Mutational analysis of a minibinder against a DUF7878 protein

A methionine sits in a surface loop of the target, a DUF7878 domain-containing protein from Bacilli, presenting a flexible, nonpolar side chain among acidic neighbours. A helical minibinder of 68 residues is modelled over this loop and the helices nearby. Every structure and outcome described here comes from computation, and none from measurement.

Target sequence: MKFELDQTNQIEPKLLKKRNGKLLVDIQGRLDIFVNDRCFFSEPSLALLEFGVALKRWNREDHFRYFTMEHDEREGPILAFIEKEACRWSLFSIWQECDAHEPLTFEVVSGAVDTFLLELDKDLINNYGIKIDDFI

Starting binder sequence: SPRALEKTPFGRAAKEAIEQFFLRFSSDAASAFLDELEREDPILGAFLREVFEELRAELVERKRLNRR

In silico complex, binder last:
């Protein structure tokens, strides 16, 4: 997963101090997901803090499905990690750019999530002085 | 009337608090919570579902205008 926070929009200091829930949709950025060098998912503006909170709440034992307040949840998940068989995982998105038929291991999926969360936390701290855990 | 609750100080505070809750949890979990609440208190449930749907509609429209 590759991301970049969008810093062109100013965030109100009062929201940051109070850890206001509106931050989950106000903090936007680009998210790109590649599978074997193919672009599976590319969104220039996604609620990256909202997504980070969703990933932090994922119990890592079941499938993961991300829904955003910025889209109708009845159309399906923005991103999902689905276990098809023991040790075989796949990606799905209502906005996917390609088919992702290649099986992924849990270690690859979980490791990518860990890396994303670590890097997002660093950028949130540096840019806004907040952490993902502040919103859980 | 669900809208009548919004005009009271308590109703406005409850709306603000529940909007913070909706933003922090997945929208599918929020919808399931509202389904349960509507069975137990149809008036409050309907009010909070309107709050949820208005918030989502506002954010969906904001995203649409930004995306172009």
């Amino acid at each position: 997963m590759k991301f970049e926070l969008d810093q062109t929009n100013q965030i109100e200091p009062k929201l940051l101090k109070k850890r206001n829930g509106k931050l989950l949709v106000d903090i936007q950025g680009r998210l790109d997901i590649f599978v074997n060098d193919r672009c599976f998912f590319s969104e220039p503006s996604l609620a990256l803090l909202e997504f980070g909170v969703a990933l932090k709440r994922w119990n890592r034992e079941d499938h993961f499905r991300y829904f955003t307040m910025e889209h109708d949840e009845r159309e399906g998940p923005i991103l999902a990690f689905i276990e098809k068989e023991a040790c075989r995982w796949s990606l799905f998105s209502i906005w996917q750019e390609c088919d992702a038929h290649e099986p992924l291991t849990f270690e690859v999926v979980s490791g990518a999530v860990d890396t994303f969360l670590l890097e997002l936390d660093k950028d949130l701290i540096n840019n806004y002085g907040i952490k993902i855990d502040d919103f859980i | 009337s669900p809208r009548a609750l919004e005009k009271t100080p308590f109703g406005r505070a409850a709306k603000e608090a529940i909007e913070q809750f909706f933003l922090r949890f997945s929208s599918d979990a929020a919808s399931a919570f509202l389904d349960e609440l509507e069975r137990e208190d149809p008036i409050l449930g309907a009010f909070l579902r309107e709050v949820f749907e208005e918030l989502r509609a506002e954010l969906v429209e904001r995203k649409r205008l930004n995306r172009r």

The methionine is Met69. In the starting model, Phe52, Leu55, Arg56 and Leu59 from helix 4 of the binder gather around it, while Arg62 and Lys63 pair with the target's Glu70. Binder helix 2 meets the target at Arg19, Asn20, Gly21, Val25 and Arg57, and binder helix 3 lies against target Phe67 and Glu73. Each trial mutates the best design so far and is compared with it.

Trial 1. Leu59→Lys replaces a helix 4 leucine that rests on Val25, Met69 and Glu70 of the target. Computed binding goes down sharply, and the leucine stays. The variant cannot be placed reliably on the target, so its contacts are unknown. A likely cause is the cost of burying a charge beside valine and methionine, even with a glutamate nearby.

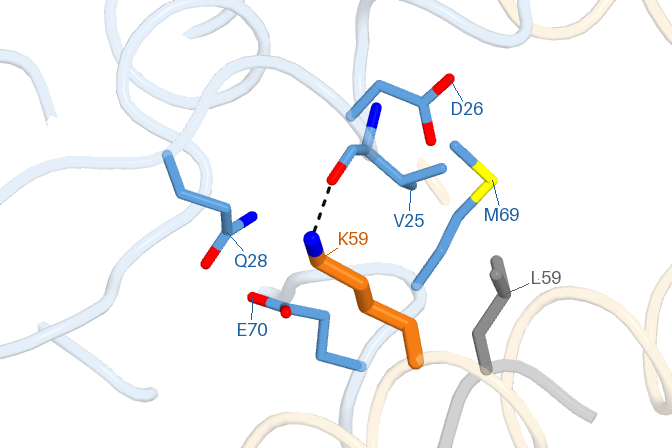
Leu59→Lys is shown with the old side chain in gray, the new one in orange, and target Val25, Asp26, Gln28, Met69 and Glu70 in blue. Here and below, any dashes link polar atoms that lie close in one sampled model; some don't hold up in repeat predictions, and the text doesn't count them.

Trial 2. Leu23→Phe + Leu55→Val enlarges a helix 2 residue lying against target Gly21 and Val25, and shortens a helix 4 residue touching Met69. The result is a predicted loss, and neither mutation is kept. No dependable model of the complex emerges. The ring may crowd the target's backbone, or valine may fall short of the methionine, but the two effects cannot be separated.

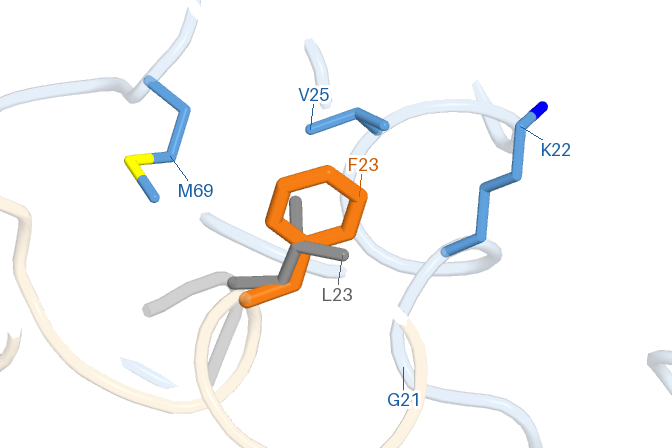
Leu23→Phe is shown with target Gly21, Lys22, Val25 and Met69.

Trial 3. Asp28→Tyr puts an aromatic ring on helix 3, where aspartate touches target Phe67. Predicted affinity is essentially unchanged, so aspartate remains. Tyrosine also lies against Phe67 and finds no other partner, which suggests that this contact gains little from a second ring.

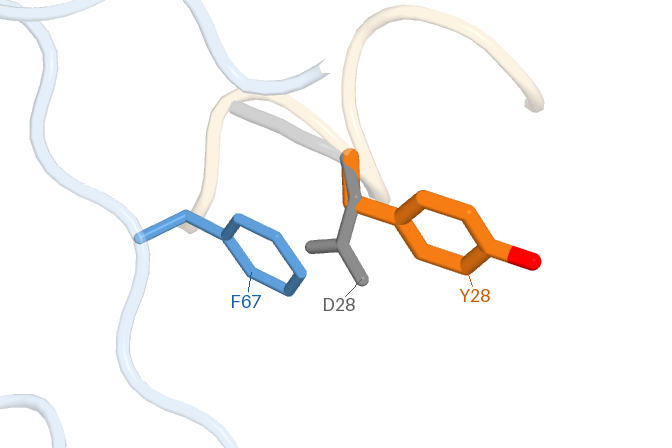
Asp28→Tyr appears beside target Phe67.

Trial 4. Leu23→Ile + Arg24→Ile alters adjacent residues of helix 2. The leucine covers target Gly21 and Val25, while the arginine hydrogen-bonds to the backbone of target Arg19 and, through its own backbone, to Arg57. Predicted affinity falls steeply, and the pair is set aside. The new contacts are uncertain. Isoleucine cannot form a side-chain hydrogen bond, and its branch close to the backbone may fit poorly at either position.

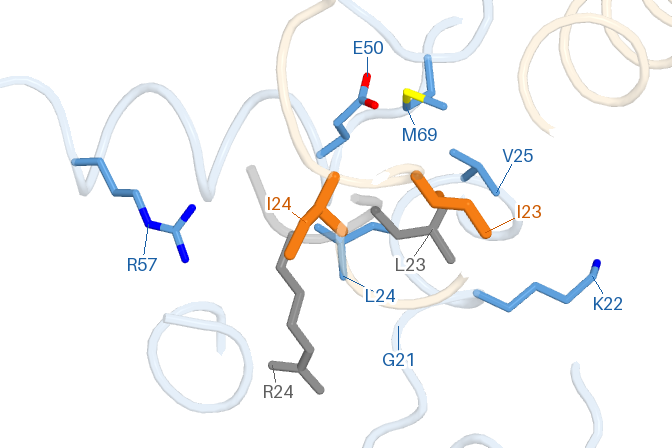
Leu23→Ile + Arg24→Ile is laid onto the earlier design's pose, near target Gly21, Leu24, Val25 and Arg57.

Trial 5. Lys63→Ile changes a helix 4 lysine that hydrogen-bonds to target Gln28 and the backbone of Ser45, and lies along Glu70 in a salt bridge. The predicted effect is strongly negative, and lysine is retained. Although the variant has no trustworthy position on the target, the chemistry suggests a reason: a shorter hydrocarbon side chain can satisfy none of these polar partners.

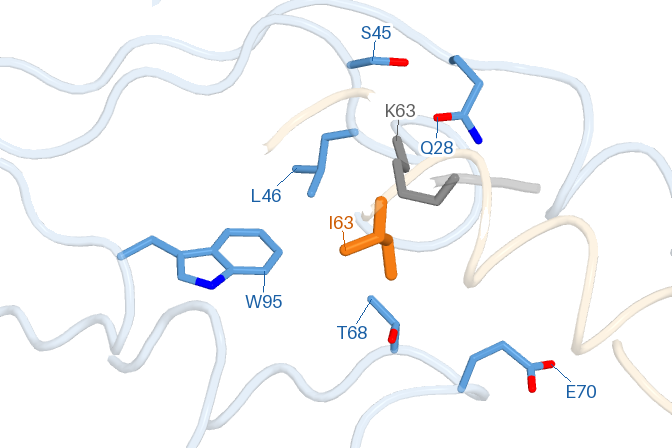
Lys63→Ile is drawn among target Gln28, Ser45, Glu70 and Trp95.

Trial 6. Arg24→Glu reverses the charge of the binder residue linked to target Arg57 and the backbone of Arg19. This variant is expected to be a much weaker binder and is dropped. Its placement is unresolved. Arginine can donate a hydrogen bond to a backbone carbonyl whereas charged glutamate can only accept one, so the link to Arg19 is probably lost.

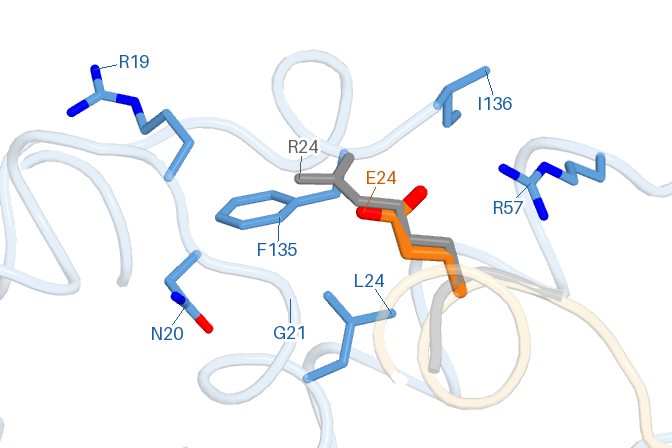
Arg24→Glu is superimposed on the earlier design's pose, with target Arg19, Asn20, Gly21, Arg57 and Phe135.

Trial 7. Gln20→Thr shortens a helix 2 side chain that hydrogen-bonds to target Asn20 and the backbone of Gly21. Computed binding goes down, and glutamine stays. The modelled complex is too uncertain to inspect. Threonine is also polar, but its hydroxyl probably sits too close to the helix to reach the same partners.

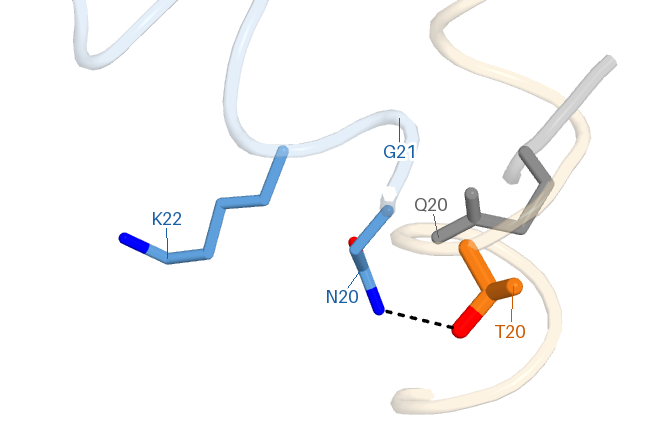
Gln20→Thr is shown with target Asn20, Gly21 and Lys22.

Trial 8. Ser31→Phe + Arg62→Asn involves helices 3 and 4. The serine only grazes target Glu73. The arginine, though near the positive Lys22 of the target, forms salt bridges with Asp26 and Glu70, and both touches Val25 and hydrogen-bonds to its backbone. A large predicted loss follows, and both mutations are discarded. With no reliable structure, the loss of the arginine's network is the likelier explanation, although the added phenylalanine may contribute.

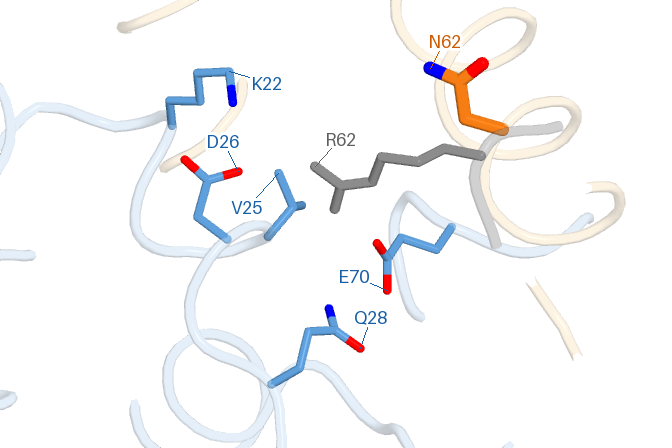
Arg62→Asn appears with target Lys22, Val25, Asp26, Gln28 and Glu70.

Trial 9. Phe25→Trp enlarges the helix 2 ring that leans on target Arg57. Predicted affinity falls, so the starting sequence is still the best design so far. The tryptophan's contacts cannot be established. Tryptophan often pairs well with arginine, but its bulkier ring system may be hard to accommodate here.

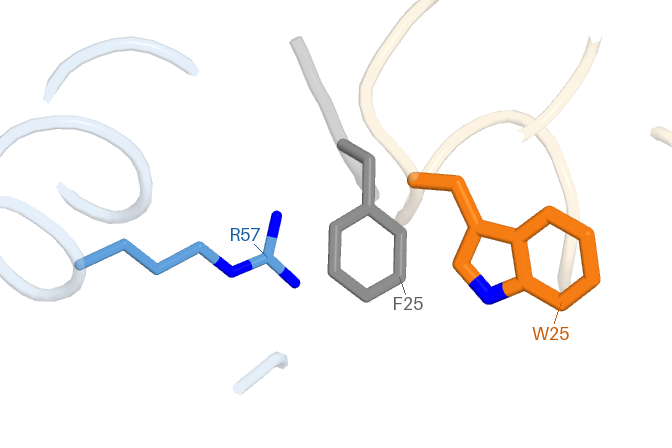
Phe25→Trp is drawn beside target Arg57.

Trial 10. Phe25→Gln + Ser27→Pro exchanges the ring on target Arg57 for an amide and replaces a helix 3 serine that touches target Glu73. Computed binding goes up, and both mutations are carried forward. Gln25 hardly reaches Arg57, whereas Pro27 nestles against Phe67, Thr68, Met69 and Glu73. Elsewhere, binder Lys63 gains a hydrogen bond to target Ser45, while binder Arg56 and Arg62 lose their packing against Asp72 and Val25, respectively. Proline suits the start of a helix, and its broader contact plausibly explains the gain, but neither mutation is tested alone.

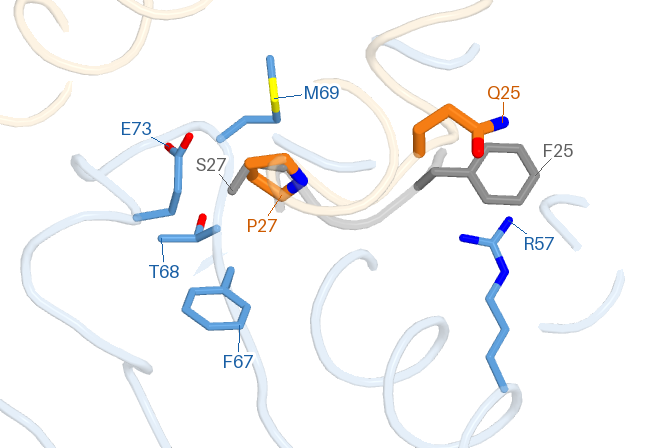
Phe25→Gln + Ser27→Pro is shown with target Arg57, Phe67, Thr68, Met69 and Glu73.

Trial 11. Leu59→Gly removes the side chain that now sits on target Val25 and Met69. The predicted effect is negative, and leucine is kept. Glycine makes only faint contact with Met69 and Glu70, and its neighbours on helix 4 adjust. Arg56 leaves target Met69, Val60 leaves Glu70, and Arg62 trades its hydrogen bond to Val25 for packing. Binder Lys63 gains a salt bridge with Glu43 and contact with Trp95, apparently too little to offset the missing nonpolar side chain.

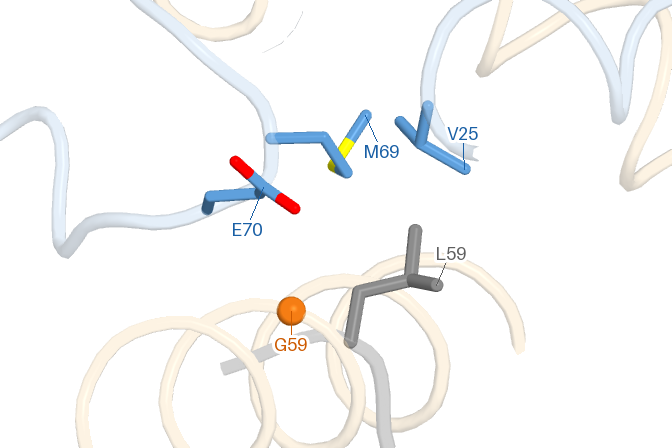
Leu59→Gly appears with target Val25, Met69 and Glu70.

Trial 12. Arg24→Gln + Gln25→Asn shortens two helix 2 residues. In the best design so far, the arginine has its hydrogen bonds to Arg19 and Arg57 and also touches the target's Leu24, while the glutamine just brushes Arg57. Predicted affinity falls a long way, and the pair is rejected. No credible arrangement of the complex is obtained. In light of trial 6, losing the arginine is the probable cause, though asparagine may add to it.

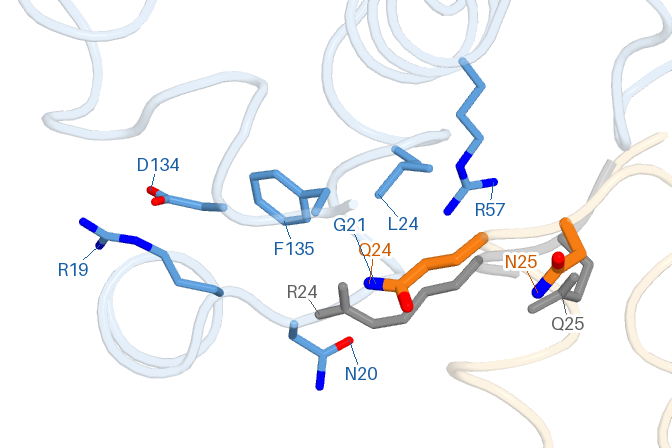
Arg24→Gln + Gln25→Asn is drawn near target Arg19, Leu24, Arg57, Asp134 and Phe135.

Trial 13. Asp28→Met substitutes a flexible, nonpolar side chain for the aspartate beside target Phe67. Computed binding holds about level, and the mutation is not adopted. Methionine touches both Phe67 and Glu73, but binder Gln20 loses its hydrogen bond to Asn20 and binder Leu59 its contact with Met69. These changes may cancel, or, as the tyrosine variant also suggests, the position may simply be tolerant.

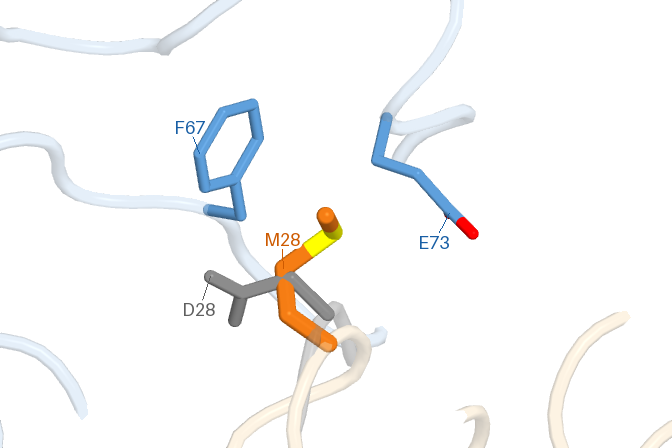
Asp28→Met is shown beside target Phe67 and Glu73.

Trial 14. Arg56→Leu replaces a helix 4 arginine that lies on target Met69 and forms a salt bridge with Glu73, close to the like charge of Arg74. The predicted loss is large, so arginine remains. The leucine's contacts cannot be assigned with confidence. The salt bridge seems to be worth more than any relief from repulsion by Arg74.

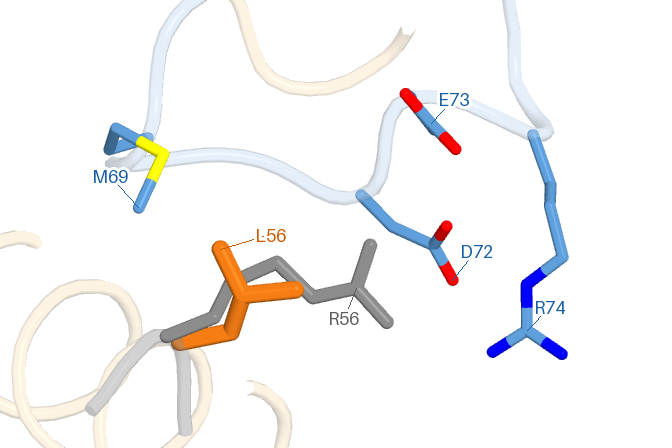
Arg56→Leu appears among target Met69, Asp72, Glu73 and Arg74.

Trial 15. Phe22→Ala trims a helix 2 residue that, despite its size, scarcely meets target Met69. Predicted affinity rises sharply, and the mutation joins the best design so far. Alanine sits directly against Met69, while binder Arg56 loses its contact with that residue. A smaller side chain making firmer contact suggests that the ring had been preventing the helix from settling against the target.

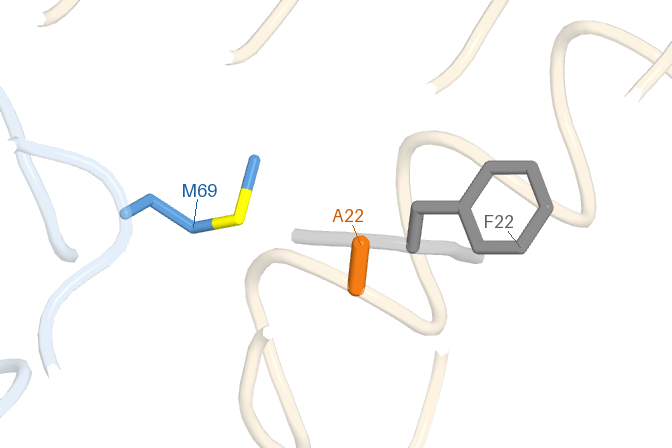
Phe22→Ala is drawn with target Met69.

Trial 16. Leu23→Ser + Ser31→Arg changes the leucine covering target Gly21 and Val25 and the serine at the fringe of Glu73. Computed binding goes down steeply, and neither mutation is retained. The model is too doubtful to show whether the new arginine reaches Glu73. Serine at position 23 probably leaves a nonpolar patch uncovered, but a bulky residue at 31, also present in trial 8, could be costly too.

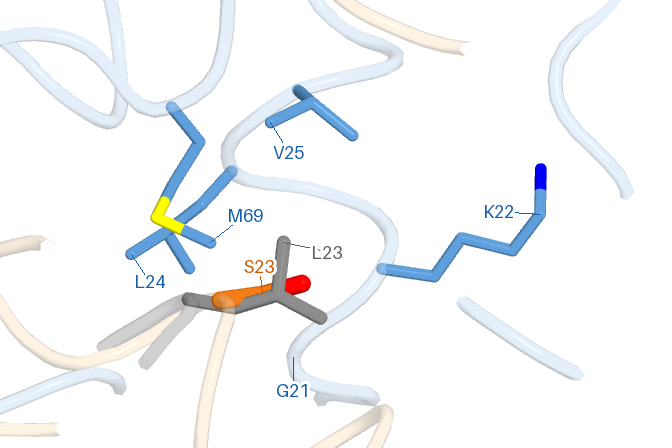
Leu23→Ser is shown with target Gly21, Lys22, Leu24, Val25 and Met69.

Trial 17. Gln25→Tyr + Arg56→Gln puts a ring where glutamine skims target Arg57 and neutralizes the arginine paired with target Glu73. The variant is expected to be a weaker binder and is not kept. Tyr25 rests on Arg57, Gln56 touches Met69 and hydrogen-bonds to Glu73, and binder Arg24 gains contact with target Phe135. Added contacts therefore need not improve a design. A neutral hydrogen bond may be a poor substitute for the salt bridge, in keeping with trial 14, and a large ring at position 25 may also be unfavorable.

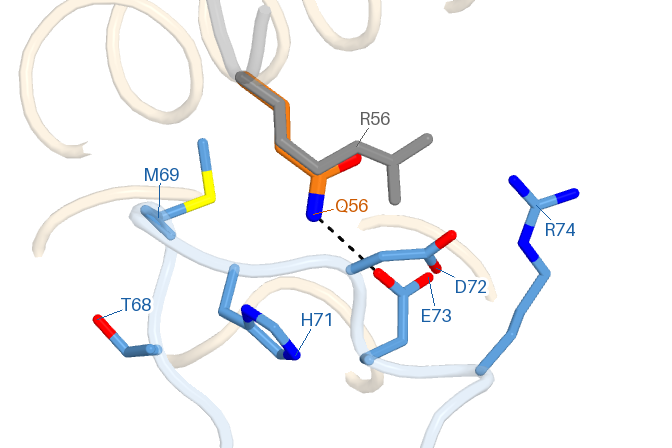
Arg56→Gln appears with target Met69, Asp72, Glu73 and Arg74.

Trial 18. Ser26→Gly alters the binder loop between helices 2 and 3, where serine has no persistent contact with the target. The outcome is a predicted gain, and the mutation is kept. Glycine has no persistent contact either, so the contacts do not explain the result. Its wider range of backbone angles may ease the turn leading into Pro27.

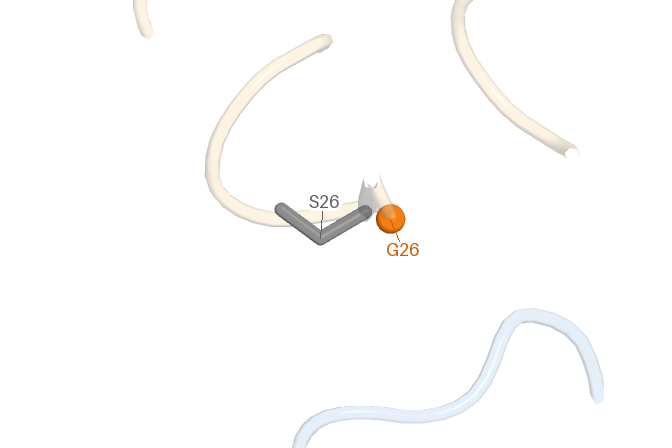
Ser26→Gly is shown with no target residue close enough to be drawn.

The best design overall carries Phe22→Ala + Phe25→Gln + Ser26→Gly + Ser27→Pro. Its interface is modelled with confidence, and it is expected to be a much stronger binder than the starting design.

Final binder sequence: SPRALEKTPFGRAAKEAIEQFALRQGPDAASAFLDELEREDPILGAFLREVFEELRAELVERKRLNRR

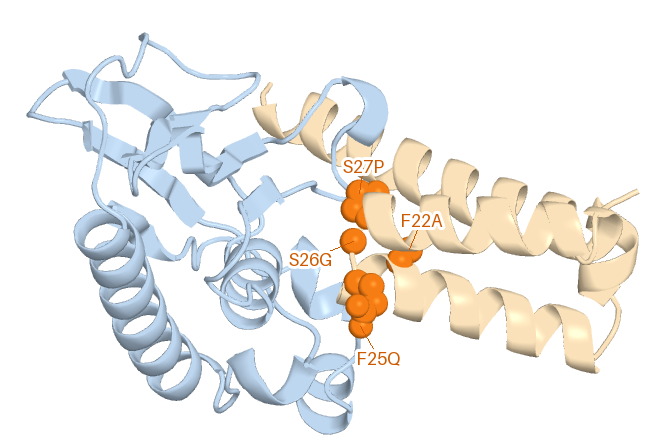
The whole final complex is shown with the target in pale blue, the binder in pale orange, and the side chains that differ from the start as orange spheres.

Against this target, the predictions favor a close nonpolar fit around Met69 and Val25. The binder supplies it through Ala22, Leu23, Pro27, Phe52, Leu55 and Leu59. Single mutations support a small side chain at position 22 and leucine at 59, whereas the case for Leu23 and Leu55 rests on paired mutations, and Phe52 is untested. Between helices 2 and 3, the preferred sequence is Gln25, Gly26 and Pro27, with the glutamine and proline supported only as a pair.

Around this center, the predictions favor long polar side chains on the binder: Gln20 and Arg24 to hydrogen-bond with the target from Arg19 to Gly21, and positively charged Arg56, Arg62 and Lys63 to meet its Glu73, Asp26 and Glu70. Binder Arg67 also pairs with target Glu43 in the final model, though its contribution is untested. Position 28 accepts aspartate, tyrosine or methionine with little computed difference. The changes to avoid, as predicted, are shortening or neutralizing the long polar side chains, placing a charge or a gap at position 59, and using a bulky ring at 22 or tryptophan at 25.